Nanobody Design Against Bacterial Large Ribosomal Subunit Protein uL22

The target, uL22: MEAVAKLRDCPTSPRKMRLVVDLIRGQKVEYALHILKYNPKEASIRLEKLLLSAVANWQAKNEGAAIEESGLIVKEAFVDGGRQLKRLRPAPQGRGHRIRKRSNHVTLVVDSKKDQKES

The starting nanobody, numbered sequentially along its chain: QVQLAESGGGLVQAGGSLRLSCAASGRTGNIVSLGWFRQAPGKERDFVAGIFVTKDFTYYADSVKGRFTITRDNYKNTLYLQMDSLKPEDTAVYYCKGLVFDERRNELINVWGQGTLVTVSS

In silico complex, binder last:
């Protein structure tokens, strides 16, 4: 059973977050942790915590299953939301609107590989 | 290359405690995770406990939760397994395993120690 972890209201820009998210999508969890360790950006630090949360959630949902034997991968990884624009889209009357700033929401989905074991 | 060496195995009475050590040497900066496995006579090798070096995130097999504690000493590159409330069914050869990034192959490889015997008498 797959497990999800979400980071809400992340202050890191969506573009910076997506660069790092793209590096880990589809990777084995262990390899993703390695990538994040050697990428010293704020986004990487946040994603490390989030990925470990997803792994913990997976363990809770999959009673008795060993993380080491399950071949966990980052099945899905994506960033929702983005920076709200403050005066980049003026109203038809020529006035700018103050648009509330939006935060990122980052979602990681972790699931096991079903078709092979590592030796 | 990374090499692992276990120590601390021995004979202990049921209910007792024992602490295993696994010394890592070589290119230890490439270690991603460390763990303990065990193999009882006539059985397959089973996972016991693991740790991702990232934030020392630990995880355990259900059979040892609450009794065993995995820890790591970053300065000495040493993994520990504190085994408390030992039972005869914990008798096995205990192996240290490392998951290591191999820079030449650009891939993760498993590295195993030689094993240390733990015997728990009733």

All structures here are predicted, and every judgment about binding is computed from their interfaces rather than measured.

1. The replacement N110L is predicted to weaken binding relative to the parent, the best design so far, which here is the starting nanobody. Binder position 110 lies in CDR3 and has no consistent contact with the target as either asparagine or leucine. The contacts therefore do not explain the loss from this polar-to-hydrophobic change. N110 stays.

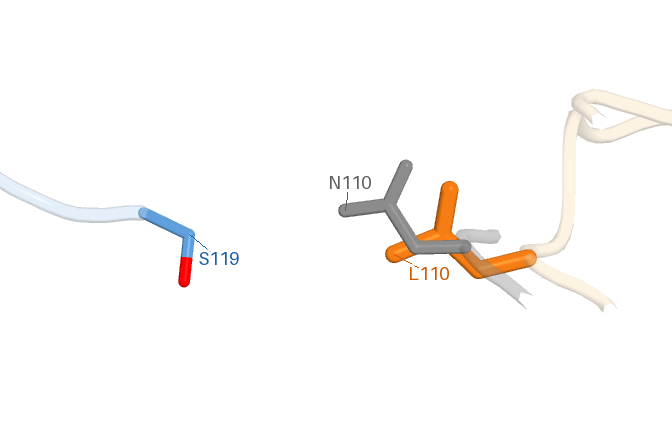
N110L near target S119, with the old side chain in gray, the new one in orange and the target in blue. These views use one predicted model apiece and draw its polar contacts as dashes; the description keeps to bonds found in a majority of the models.

2. With K55N, computed binding goes down sharply. In the parent, K55 of CDR2 rests against target K49 and L52, while the candidate cannot be placed on the target with confidence. Lysine has a long hydrocarbon stem beneath its charge, and the shorter, polar asparagine may be unable to supply that packing surface. The parent keeps K55.

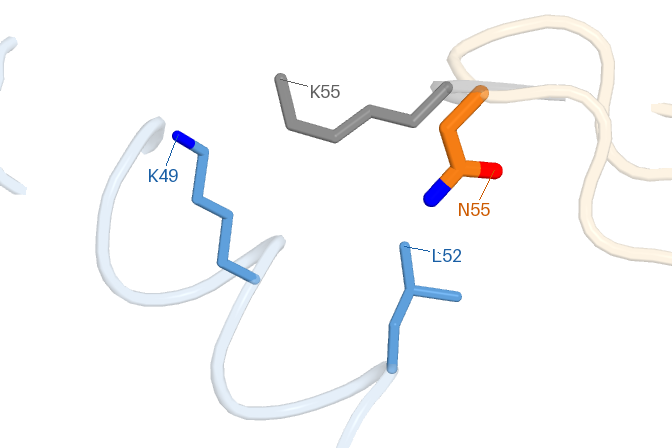
K55N beside target K49 and L52.

3. The CDR3 combination L99R+F101Y+L108I leaves predicted binding about the same. Binder R99 keeps the contact with target E30, adds a salt bridge to it and reaches target E68, but also comes near the like charge of target K28. Binder Y101 still lies against target Y31 and H34, and binder I108 against target E30 and Y31. Elsewhere, binder S33 gains a hydrogen bond to target E68 and binder F37 meets target E69, while binder T54 loses target L33. Gains and losses may cancel, though the individual effects cannot be separated. None of these replacements is kept.

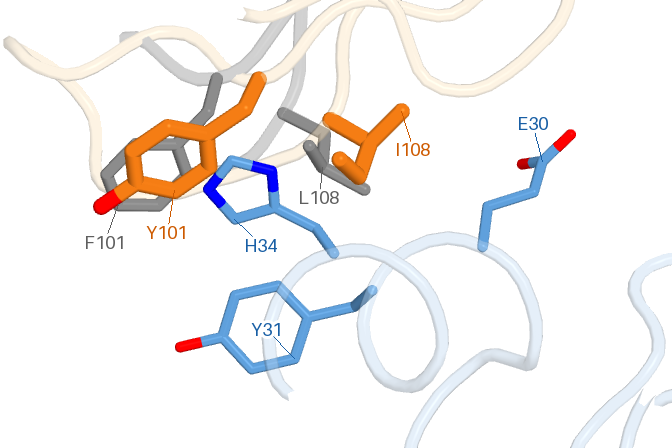
L108I and F101Y with target E30, Y31 and H34.

4. L99T is computed to be favorable. Threonine in this CDR3 position sits against target E30, as leucine did, and the new contacts appear at other residues: binder S33 forms a hydrogen bond to target E30, and binder F52 reaches target V29. A smaller, more polar side chain plausibly suits the neighborhood of a glutamate and lets the surrounding residues settle closer. This candidate becomes the parent.

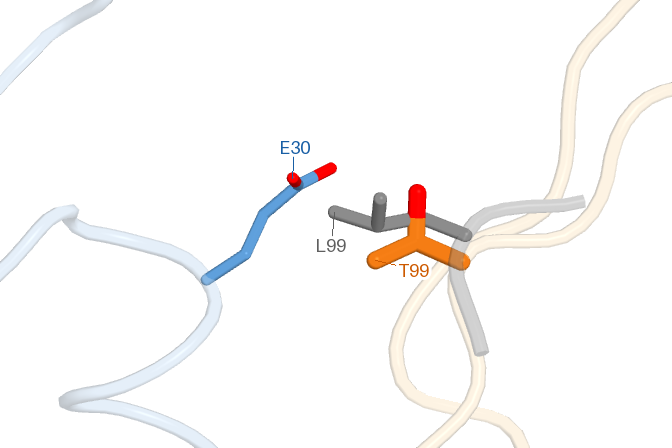
L99T next to target E30.

5. L108Y gives a much poorer predicted binder. The parent's L108, in CDR3, lies against target E30 and Y31, but with tyrosine no reliable bound arrangement emerges. Isoleucine preserved those contacts in candidate 3, which suggests that the space accepts a medium aliphatic side chain more readily than a long, rigid aromatic one. L108 is retained.

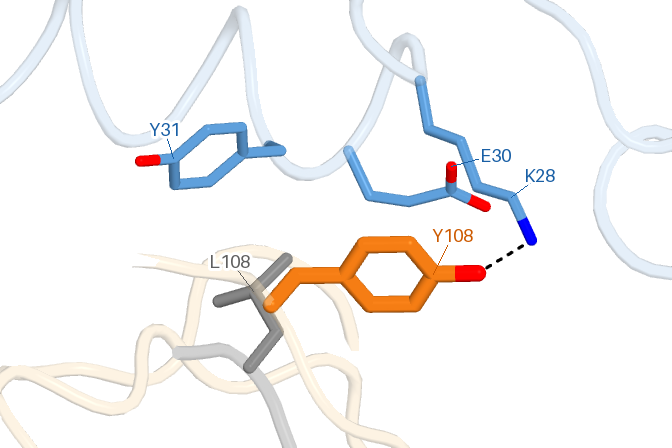
L108Y with target K28, E30 and Y31.

6. N30Y+T54N+L108W is expected to hurt binding severely. In the parent, N30 of CDR1 only grazes target Y38, T54 of CDR2 meets target L33, E48 and L52, and L108 meets target E30 and Y31. The candidate's placement is too uncertain for new contacts to be read. Tryptophan at binder position 108 is a reasonable suspect, given the result with tyrosine, but either of the other replacements could contribute. All are discarded.

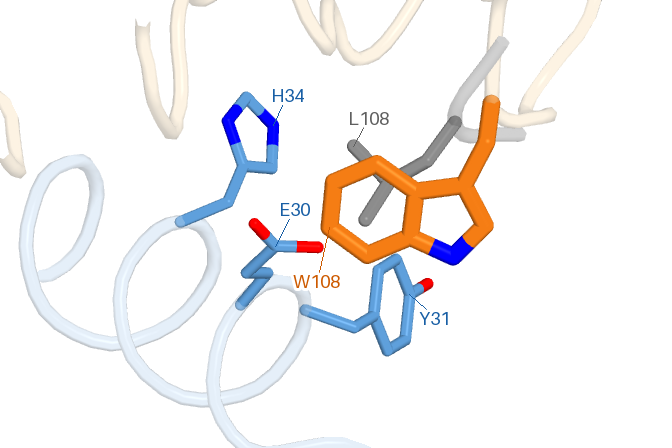
L108W, with the candidate laid onto the parent's pose, near target E30, Y31 and H34.

7. F52Y is predicted to strengthen binding. This CDR2 ring covers target V29, E30, L33 and L52 both before and after the replacement. Tyrosine preserves the aromatic face that suits this largely hydrophobic patch, and its hydroxyl gains no identified hydrogen bond. Meanwhile, binder K55 loses its contact with target K49, along with the closeness of their positive charges. A subtle adjustment of fit may be responsible, but the contacts leave the cause open. Y52 is carried forward in the new parent.

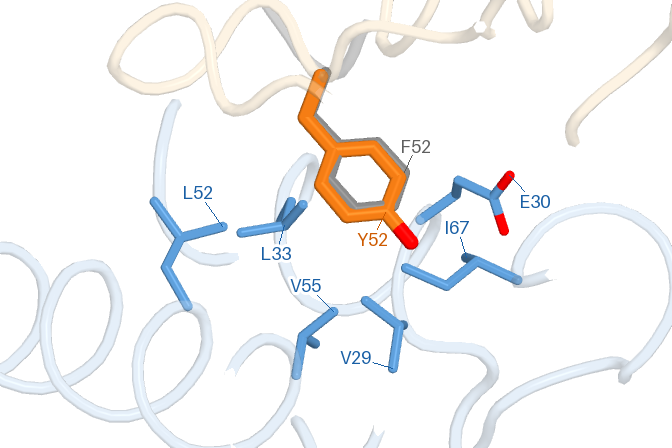
F52Y among target V29, E30, L33, L52, V55 and I67.

8. Computed binding goes up with I31L+T54S+K55R. In CDR1, binder L31 only brushes target K37, as isoleucine did. In CDR2, binder S54 gives up threonine's contact with target L52, keeps target L33 and E48, and forms a hydrogen bond to that glutamate. Binder R55 stays on target L52 and restores contact with target K49, even though this brings like charges together again. The hydrogen bond and arginine's long packing surface are plausible contributors, but no replacement here is tested alone. All three pass into the new parent.

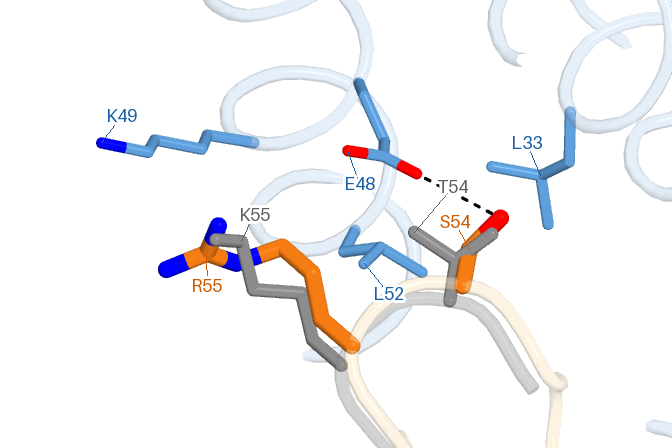
T54S and K55R with target L33, E48, K49 and L52.

9. Y59T is computed to be strongly unfavorable. The parent's Y59, in CDR2, rests on target I67 and donates a hydrogen bond to target E68. Threonine still touches the isoleucine but loses the bond, presumably because its hydroxyl sits much closer to the backbone. In the framework, binder F47 gains packing and a backbone hydrogen bond with target E69, while binder D46 comes near that same negative charge. The added contacts evidently do not compensate, and Y59 stays.

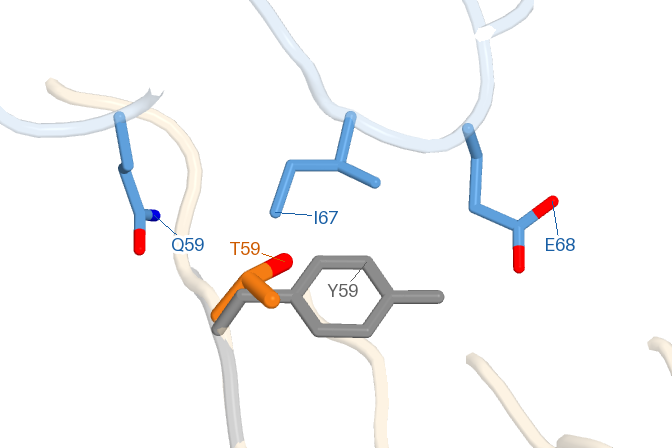
Y59T with target Q59, I67 and E68.

10. L31P+R55T+N106Y makes a far poorer predicted binder. In the parent, L31 and the CDR3 residue N106 make only glancing contact with target K37 and Y31, respectively, whereas R55 lies along target K49 and L52. No dependable pose is found for the candidate. Shortening binder position 55 echoes K55N, although proline could also distort CDR1 and the added tyrosine has an unknown effect. The parent is unchanged.

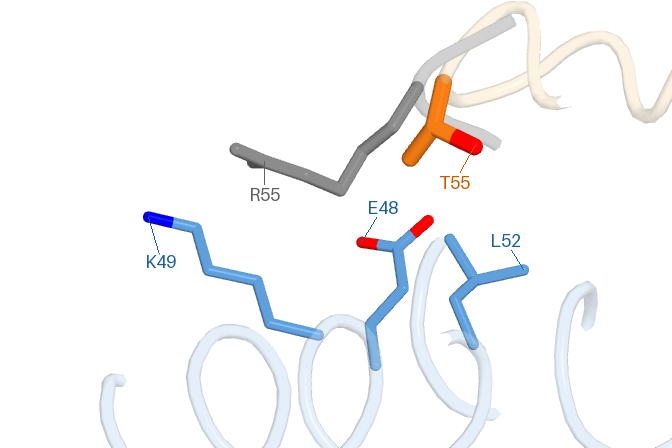
R55T near target E48, K49 and L52.

11. With F57Y, computed binding holds roughly level. Either ring at this CDR2 position covers target L52, V55 and A56, a hydrophobic stretch of helix. Tyrosine also reaches target Q59 and forms a hydrogen bond with it. Such a bond may do little more than replace bonds to water, so an extra contact need not bring a gain. The parent retains F57.

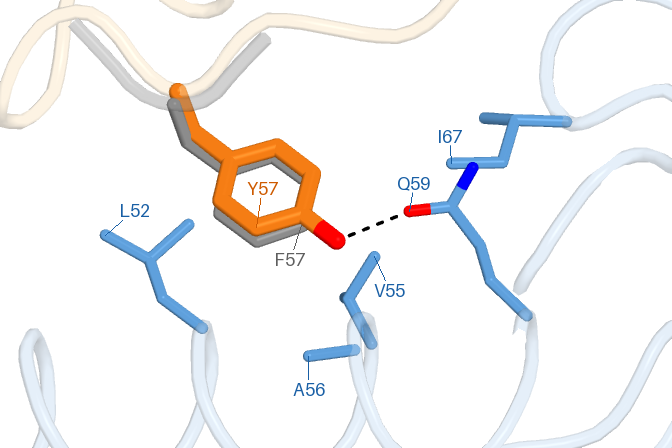
F57Y with target L52, V55, A56, Q59 and I67.

12. Y52H is predicted to weaken binding greatly. The parent's Y52 spans target V29, E30, L33 and L52, whereas the histidine candidate has no trustworthy docked position. Both phenylalanine and tyrosine are accommodated here, so the likely requirement is a broad, mostly nonpolar ring. Histidine is aromatic too, but smaller and considerably more polar. Y52 remains.

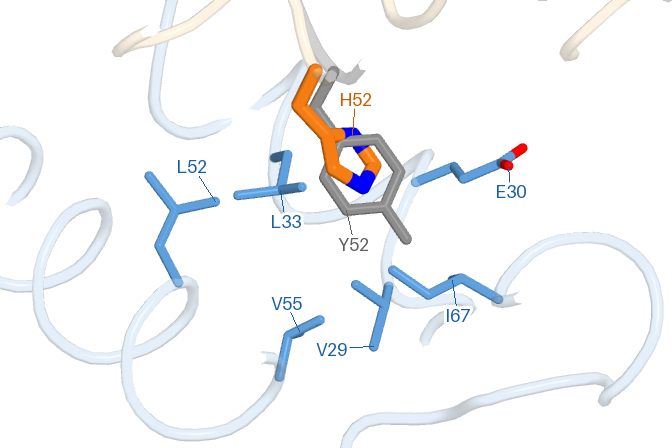
Y52H among target V29, E30, L33, L52, V55 and I67.

13. G29R is expected neither to help nor to hurt appreciably. The parent's G29, in CDR1, makes a backbone hydrogen bond to target K37; with arginine, the backbone bond is to target Y38, as in the starting design. The large new side chain adds no contact of its own, which probably explains why it matters so little. G29 is kept.

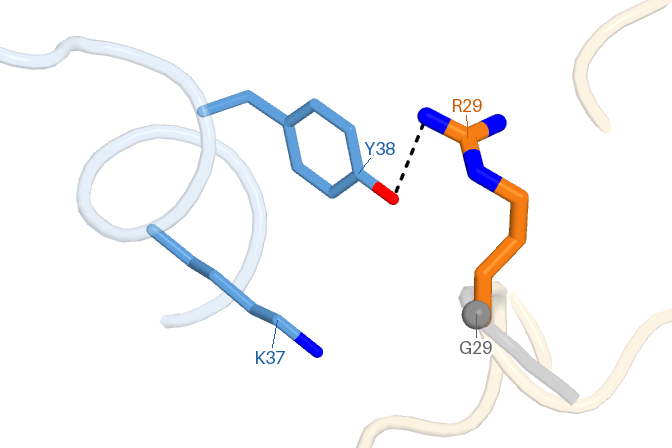
G29R beside target K37 and Y38.

14. For Y59V, computed binding falls steeply. Binder V59 keeps the contact with target I67 and picks up target Q59, but it cannot make tyrosine's hydrogen bond to target E68. Together with Y59T, this suggests that merely touching the isoleucine is insufficient. Both replacements remove the ring as well as the bond, so the importance of each cannot be separated. Y59 stays in place.

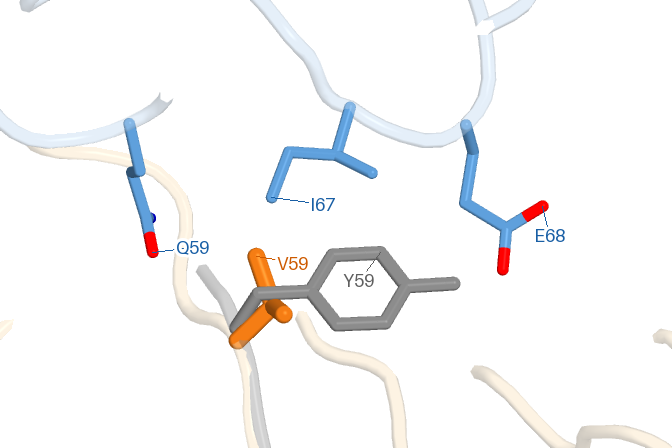
Y59V with target Q59, I67 and E68.

15. L31E is computed to be essentially neutral. Like leucine, glutamate at this CDR1 position makes only marginal contact with target K37, and no salt bridge forms despite the opposite charges. Binder S54 also loses its contact with target L33. Tolerance of such different chemistries suggests that binder position 31 contributes little directly. The parent keeps L31.

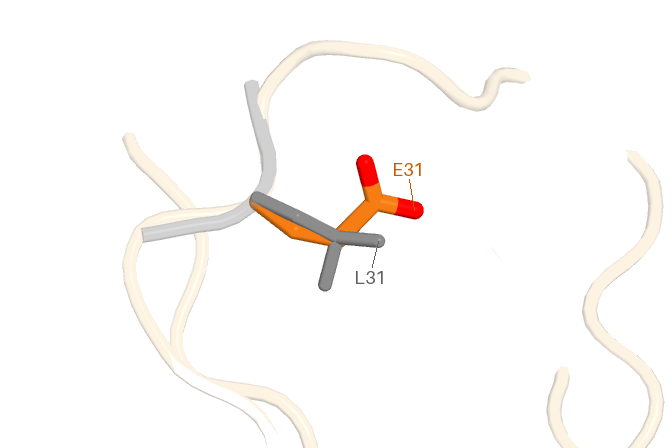
L31E, with no target residue close enough to be drawn.

16. F101L is expected to hurt binding. Leucine in this CDR3 position still touches target Y31 and H34, and binder F47 gains a contact with target A66. Although its partners are unchanged, leucine lacks the flat face that phenylalanine can present to these target rings. An aromatic preference is a reasonable inference, and it fits the tolerance of Y101 within candidate 3. F101 is retained.

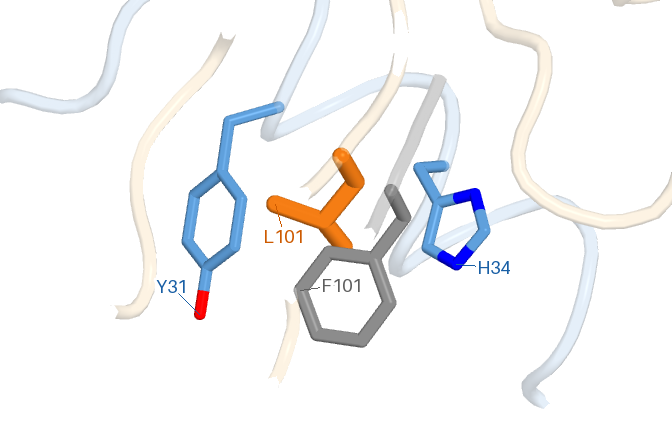
F101L against target Y31 and H34.

17. Y52F+F57I+Y59H, all in CDR2, is predicted to weaken binding markedly. Binder F52 keeps target E30 and L33 and gains I67, but loses target V29 and L52. Binder I57 holds only target L52, leaving V55 and A56. Binder H59 touches target I67 without the hydrogen bond to E68. Binder S54 also loses packing against target L33 and E48, while binder F47 gains target A66. The loop appears to loosen its hold broadly, and no single replacement can be assigned the loss. The parent stands.

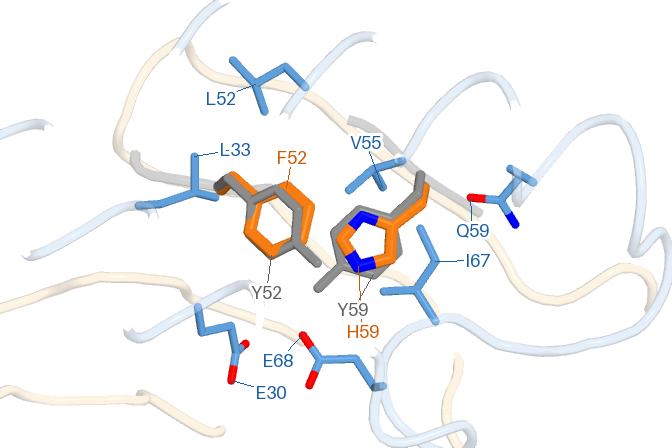
Y52F and Y59H with target E30, L33, L52, V55, Q59, I67 and E68.

The best design overall is candidate 8, which carries I31L+F52Y+T54S+K55R+L99T. It is a much better predicted binder than the starting nanobody, and its modelled interface is of moderate confidence.

Its sequence: QVQLAESGGGLVQAGGSLRLSCAASGRTGNLVSLGWFRQAPGKERDFVAGIYVSRDFTYYADSVKGRFTITRDNYKNTLYLQMDSLKPEDTAVYYCKGTVFDERRNELINVWGQGTLVTVSS

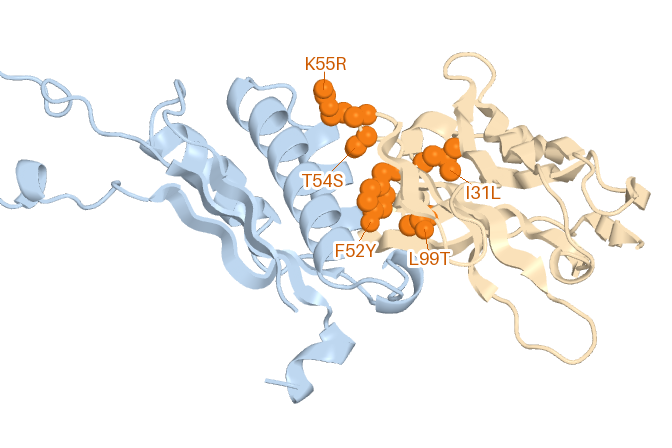
The final complex, with the target in pale blue, the binder in pale orange and the side chains that differ from the start as orange spheres.

On this target, the predictions favor broad CDR2 rings over the hydrophobic helical surface formed by V29, L33, L52, V55 and A56. Tyrosine does best at binder position 52, while position 57 accepts phenylalanine or tyrosine. Binder position 59 favors tyrosine, which both rests on target I67 and reaches target E68. That glutamate is also held by a salt bridge from binder K97 and by packing from framework F37 and F47, although these positions were not varied. Binder position 55 favors a long side chain, lysine or arginine, even beside target K49. Serine at binder position 54 offers a hydrogen bond to target E48, though its benefit is not isolated.

Around target E30, Y31 and H34, the predictions favor a small threonine at binder position 99, an aromatic ring at 101 and a medium aliphatic side chain at 108. Binder positions 29 and 31 appear tolerant, with little gained from the charges tried there. The predictions argue against histidine at binder position 52, short side chains at 55 or 59, bulky aromatics at 108 and leucine at 101 or 110. Preserving the existing packing, with modest adjustments of size and polarity, fares better in these models than simply adding contacts.